Designing a minibinder against a Rho GTPase-activating protein 11B-like target

The target, from Hippocampus comes, is Rho GTPase-activating protein 11B-like, possibly one domain of it: MLLRILQIHVHFSSSSPSDLFCPQTKVFCVPLECLPCSQMEYGSVPCFLVDACMNLLDHVDTEGLFRISGSLARLKTLQKKLEYGEECLSACRPCDLASPVKKFFKELPEPVLSTKMQEAFLKVQHLPTKEDRTCATMLLSCVLPDANQSVMRHFAVFLLKVSKRSAKNKMDGTNLSLVLAPTLLQSRGVTKMDCNAEKHLQLEMDVLLCFIENAHHIGNNAHNSTDSLHSLSLVEI

The starting design is a 68-residue minibinder: GEIKKYKYVVYEPDEENQIINVEEEDGIIVKAIIKIDGEDVELKLLAQDDDYALLELDFEYYFAKKIK

Modelled complex:
């Protein structure tokens, strides 16, 4: 994390957290475009998310990732350490890494799929074939702002890797979608679980599952050329 | 480039699907007209691939599938 900030080449002559604290160390409740970012293969991704996903993958075989809750007290401590710029993620238990990732998405000022676009993502899950639902979801992802596309691609690729270890961790795409879709879409809590609430939850799960299953196609997957790819269709895939 | 004309099926979640006429220049949609309440209204292209298009009018998104 600190190395991303150091693309401005700050020397590490002190181990004091307060000496390393800077305005760009906020992690939660900050718009995606305002966070310190790592340049990844498919775009800029917040350093926190890159680091958290990387550390979680070191423990990918842990049973119940994202399903098993971490400690609220440890989460509050971790948040303070992150805000002070401390490198604290590598020492975390897997359940204590999953909680801040959920918090990150839940506390975005706008949902990662955009307030304006979430209804469209949900509506296209009613299309008649899986091919149509997939293609519509991927086209909608191309309309998201660049920061949102990059974050969704990075996180979906990470979740796909988690799901491929489901024999060990017990977290396949369906389980991950159940646990994470309300968080990513910032769903309001439901006091009554009636047919409408259940159907809405299922649509949210379907959206996230579609992203996981098609993680490598999210957003602009025409990174094959630096030329004017906008004149080309998506048919190359 | 040359304008080519195609038909697309527009999926409307609260209404019957509509077949619309679409004009493409060099494979990119440049004109898409849908009928709303008896009037022809132009949709704006947001994204497309060879088989599908995402179109917009005001705050509404329209998903369309190219007819062969």

The site is a largely helical surface running from target K116 to V143, with residues in the 220s and 230s nearby. Throughout, residues numbered above 100 are the target's and the rest are the binder's. At the start, binder Y52, L54, Y61, F63 and K65 reach the target from two strands, and Y11 and P13 from a loop. Every structure and outcome here is a model's prediction, untested by experiment. Each mutant is built on, and compared with, the best design so far, called the reference.

The first mutant is Y11W, at a loop tyrosine that rests against L127 and P128. One would expect it to bind more tightly than the starting design, and it becomes the reference. The tryptophan lies against K123, H126 and L127, while binder L54 gains contact with L139. The larger ring probably covers more of this patch, including the nonpolar stem of the lysine.

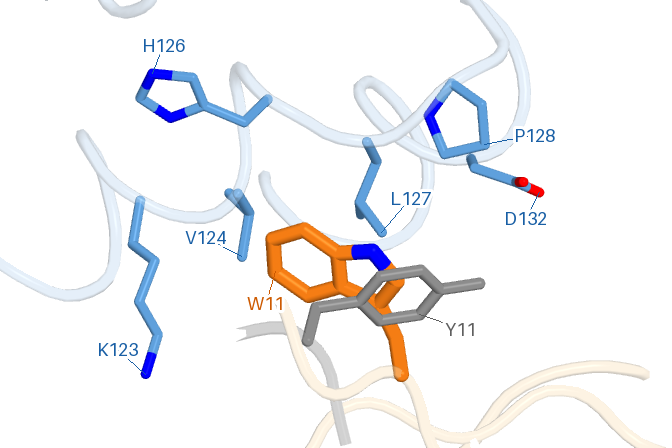
Y11W beside target K123, H126, L127 and P128, with the old side chain in gray, the new one in orange and target residues in blue. Only one of the repeated predictions is pictured each time, with dashes for its possible hydrogen bonds; the text counts only contacts that most of the models share.

E56N replaces a glutamate in strand 6 that has no lasting contact with the target. The mutant shows reduced predicted binding and is set aside. The asparagine only grazes L232, and the binder shifts position. These contacts do not explain the loss.

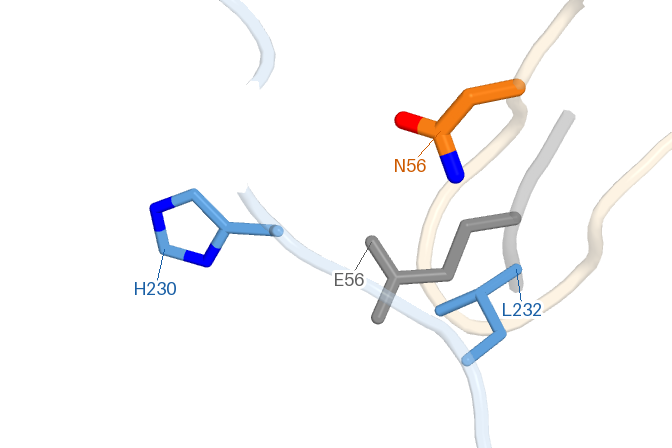
E56N with target H230 and L232.

L54I, Y61N and F63K come together. L54 sits on L139 and L140, Y61 on M117 and A120, and F63 on L127, C135, A136 and L139. In the model, this set falls far behind the reference, and no reliable bound arrangement emerges. Putting polar groups where two rings cover mostly nonpolar surface is a likely cause, though no single substitution can be blamed.

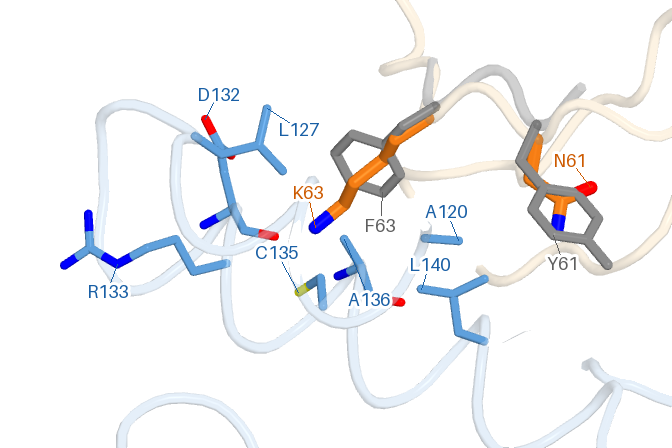
F63K and Y61N, laid onto the reference pose, near target A120, L127, C135 and A136.

Y61F removes the hydroxyl from the strand 7 ring that touches M117 and A120. One would expect about equally tight binding, so the reference stays. Phenylalanine keeps both contacts and adds L232, and binder Q48 comes against H223. In this setting the ring alone seems sufficient.

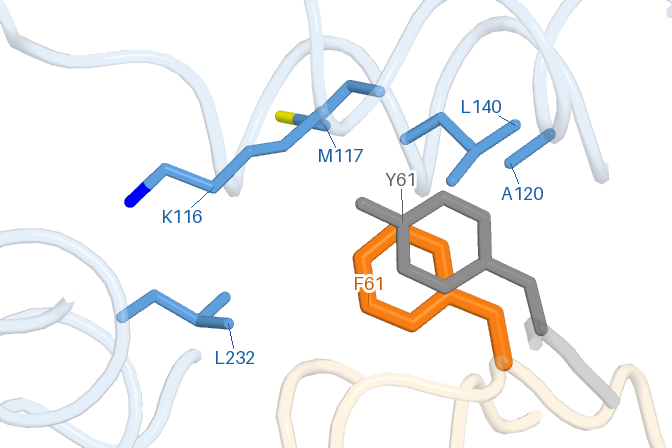
Y61F with target M117, A120 and L232.

The next mutant combines A47S, F63V and K65N. A47 brushes L139, V143 and N224, F63 covers the patch around A136, and K65 forms a salt bridge with D132. Predicted binding is greatly reduced, and the binder cannot be placed with confidence. Losing both a large ring and a charge pair could account for this, but their shares cannot be separated.

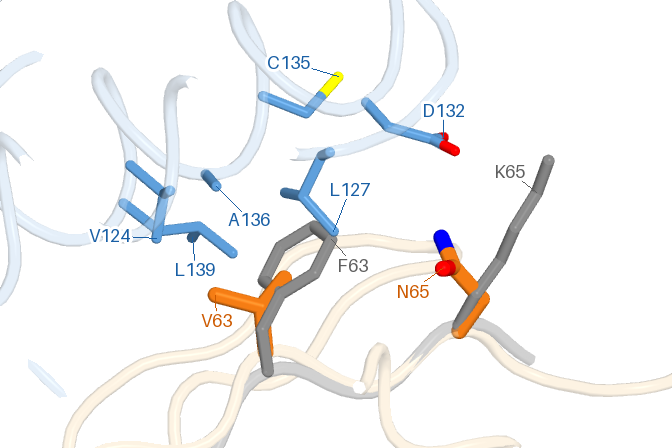
F63V and K65N, laid onto the reference pose, near target L127, D132, A136 and L139.

L46F enlarges a strand 5 leucine that lightly touches V143. It is computed to underperform the reference by a wide margin, with no dependable pose. The rigid ring may not fit here.

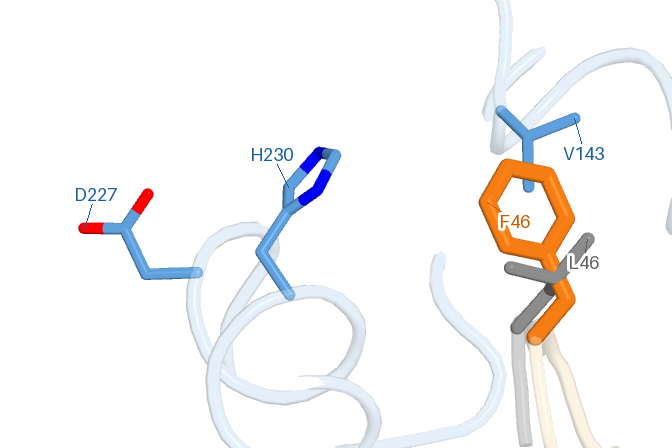
L46F with target V143, D227 and H230.

L46N puts a polar side chain at the same position beside V143. One would expect weaker binding than the reference, which is kept. Asparagine makes only glancing contact with V143, N224 and S225. Taken together, the two mutants suggest that this position suits a flexible nonpolar side chain of moderate size.

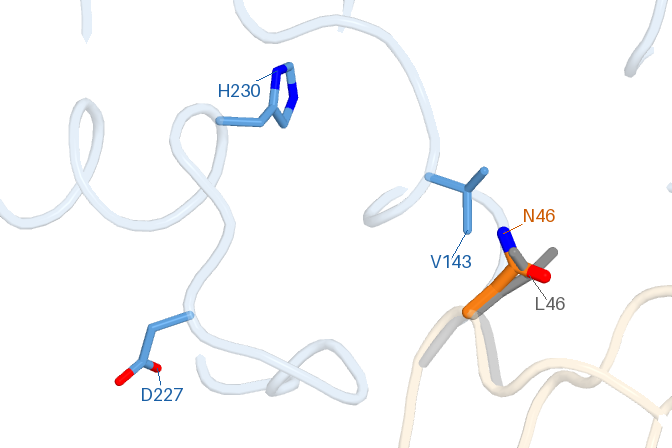
L46N with target V143, D227 and H230.

Y52M replaces a strand 6 tyrosine that hydrogen-bonds to D132 and lies against both D132 and C135. The mutant shows lower predicted binding and is dropped. Methionine touches D132, C135 and L139, but the pose moves and binder F63 loses C135. Extra nonpolar contact apparently does not make up for a lost polar interaction at this acidic edge.

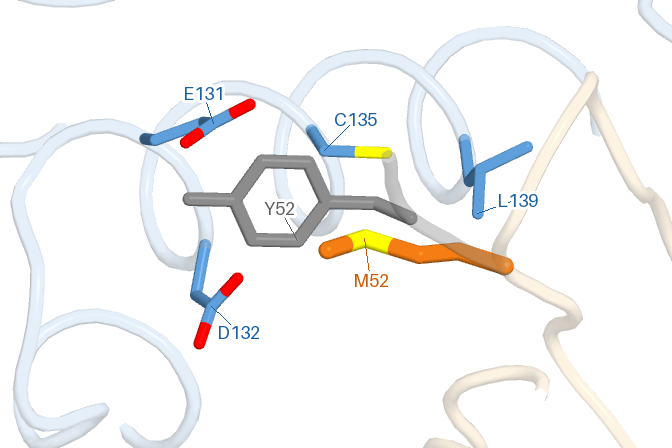
Y52M with target E131, D132, C135 and L139.

W11L shrinks the loop residue that covers K123, H126 and L127. Its modelled standing roughly matches the reference, and tryptophan is retained. The binder repositions, with leucine against D132, binder E12 in a salt bridge with K123, and P13 against H126. The neighbors seem to take over the surface that the ring vacates.

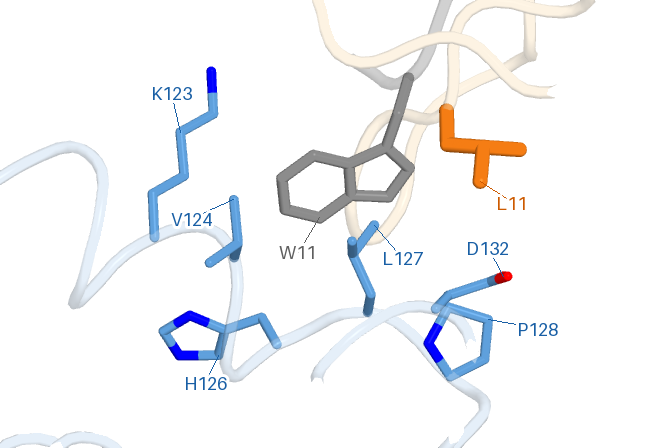
W11L with target K123, H126, L127 and D132.

Q48R changes a strand 5 glutamine that skims L139 and H223. One would expect much the same binding, and the substitution is not adopted. Residue 48 now makes a backbone-to-backbone hydrogen bond with S233. Such a bond does not use the arginine side chain, so the added charge may have little to do.

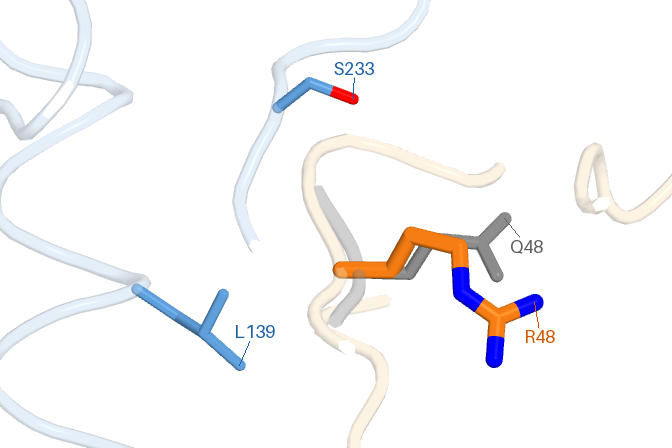
Q48R with target L139 and S233, the old binder laid onto the new pose.

L45F alters a strand 5 leucine with no persistent target contact. Predicted binding declines, and leucine stays. The ring does reach N224 and S225, but these small polar residues probably offer it little reward. A new contact is not necessarily a useful one.

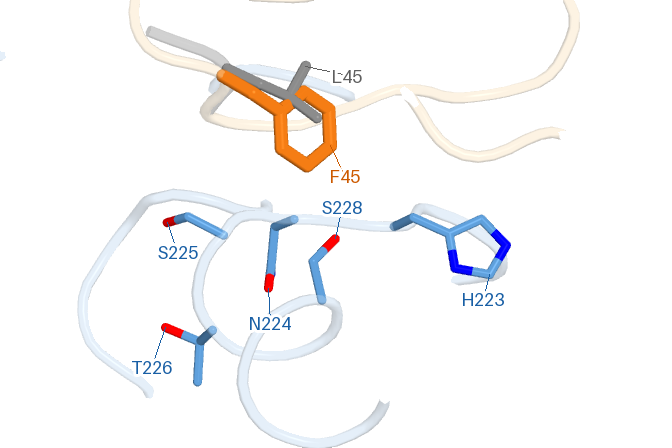
L45F with target H223, N224 and S225.

W11G removes the side chain that lies on K123, H126 and L127. It underperforms the reference in the model and is discarded. Glycine holds no stable contact with the target. Since leucine is tolerated, the position seems to need some nonpolar bulk, though not necessarily a ring, and glycine may also loosen the loop.

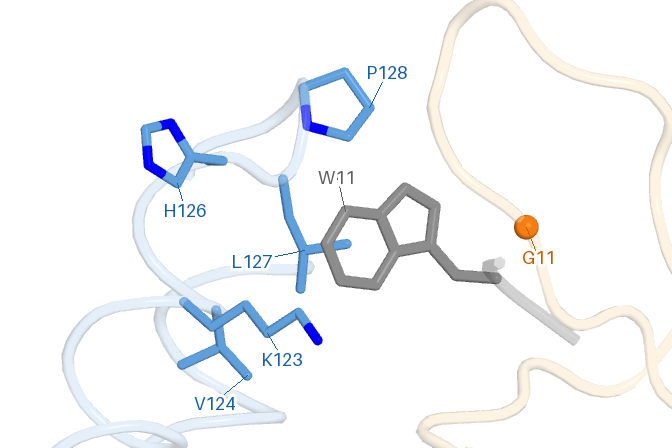
W11G with target K123, H126 and L127.

N21D, Y52K and F59G are made together. N21 in strand 2 has no regular target contact, Y52 engages D132 and C135, and F59 in a loop just reaches K116. One would expect tighter binding, and all three pass into the new reference. K52 forms a salt bridge with E131 while still lying against C135, and binder F63 gains D132. Neither D21 nor G59 makes lasting contact. Lysine plausibly supplies the polar partner that methionine could not, but it is not tested alone, so the gain belongs to the set.

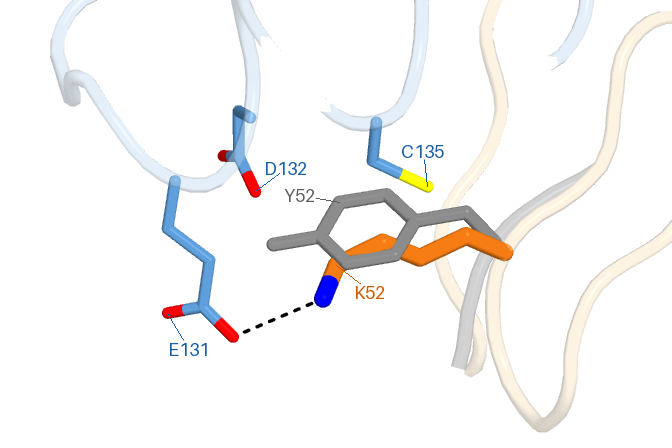
Y52K with target E131, D132 and C135, the old binder laid onto the new pose.

L45F is tried on this reference, where the leucine lightly contacts H223. The mutant shows sharply reduced predicted binding, and no trustworthy pose is found. Phenylalanine thus does worse than leucine in both backgrounds, perhaps because its bulk sits poorly beside this polar stretch.

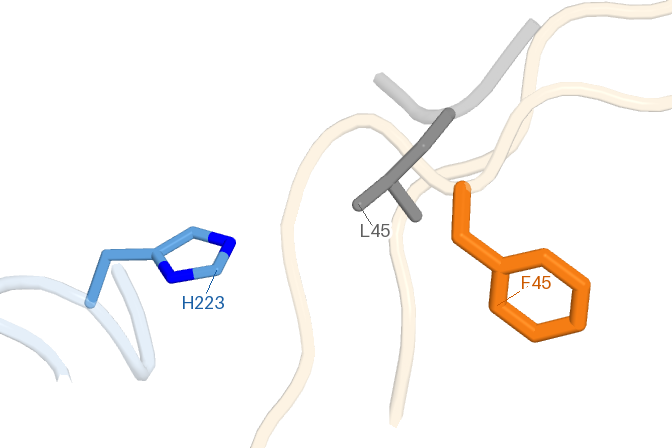
L45F, laid onto the reference pose, near target H223.

D26N, L54Y and F63A form the next set. D26 is a loop residue without steady contact, L54 lies on L139 and L140, and F63 spans L127, D132, C135, A136 and L139. The set is computed to fall far short of the reference, with no convincing placement on the target. Alanine probably leaves a hollow, and tyrosine may crowd the two leucines, although neither effect is isolated.

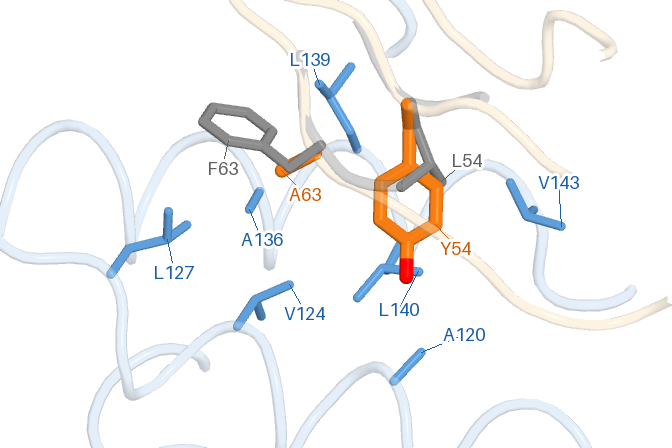
F63A and L54Y, laid onto the reference pose, near target L127, A136, L139 and L140.

D49T replaces a strand 5 aspartate that grazes L139 and A222. One would expect tighter binding, and this mutant becomes the reference. The pose shifts, leaving threonine in light contact with C135, L139 and S228. Contacts this faint explain little, but removing a negative charge beside nonpolar L139 may help, and threonine generally suits a strand.

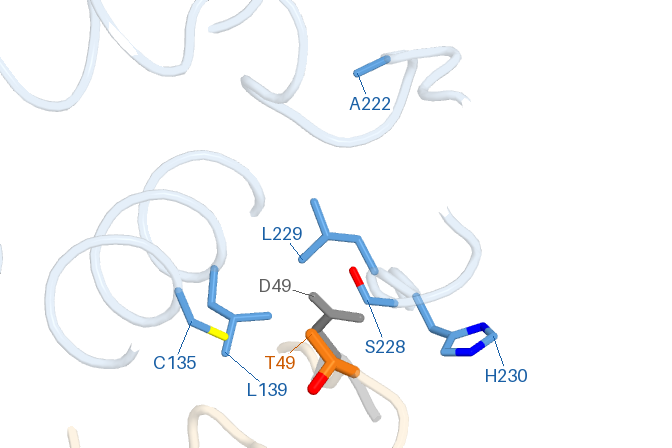
D49T with target C135, L139, A222 and S228.

Y62F takes the hydroxyl from a strand 7 tyrosine that makes no sustained contact with the target. Predicted binding is reduced, and tyrosine is kept. Phenylalanine makes no such contact either, so the interface offers no explanation. The hydroxyl may matter within the binder.

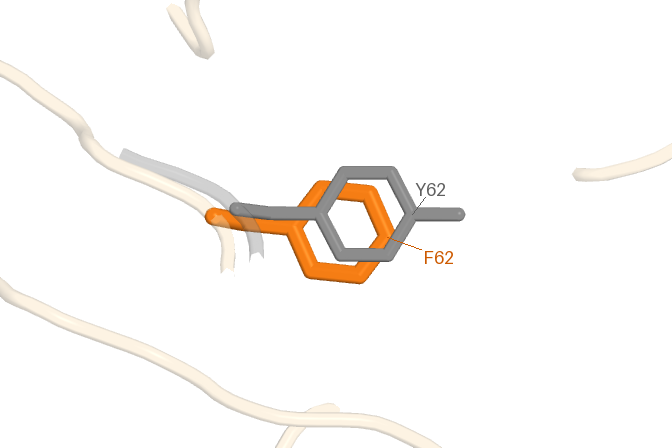
Y62F, with no target residue close enough to be drawn.

Y61F is tested in the present background, where the tyrosine rests on A120 and L140. In the model it stands far below the reference and is not kept. Phenylalanine retains both contacts and adds M117, but the pose shifts and binder F63 loses C135. That hardly explains so large a drop. The same substitution was neutral earlier, so its effect appears to depend on the rest of the design.

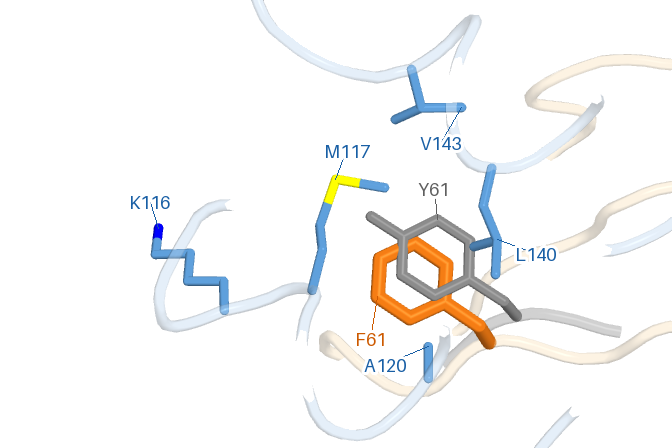
Y61F with target M117, A120 and L140.

The best design carries Y11W, N21D, D49T, Y52K and F59G. It is predicted to bind far better than the starting design, with a confidently modelled interface: GEIKKYKYVVWEPDEENQIIDVEEEDGIIVKAIIKIDGEDVELKLLAQTDDKALLELDGEYYFAKKIK

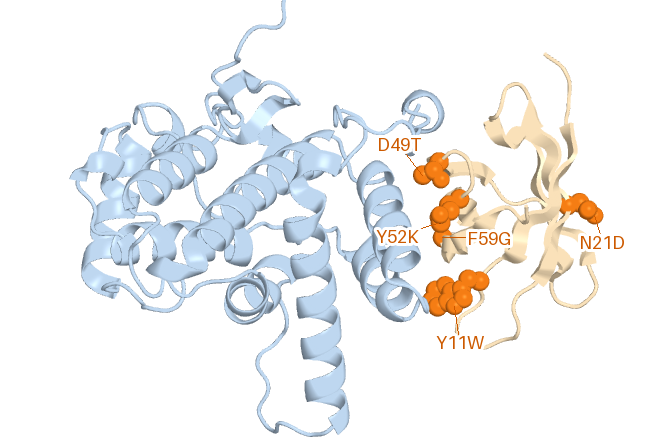
The final complex, with the target in pale blue, the binder in pale orange and side chains that differ from the start as orange spheres.

For this target, the predictions favor a nonpolar center with polar partners at its edge. Binder F63 covers L127, C135, A136 and L139, L54 meets L139 and L140, and Y61 meets A120 and L140, with L46 on V143 and A47 on L139. Position 11 does best with nonpolar bulk, here a tryptophan across K123, V124, H126 and L127. At the edge, K52 and K65 pair with acidic E131 and D132, D50 hydrogen-bonds to H230, and threonine is preferred to aspartate at 49.

The predictions disfavor phenylalanine at 45 or 46, asparagine at 46 or 56, glycine at 11, methionine at 52, and removing the hydroxyl from Y61 or Y62 in the final design. Every set that replaces F63 loses a reliable pose, so that ring is safest left in place, although it is never changed alone.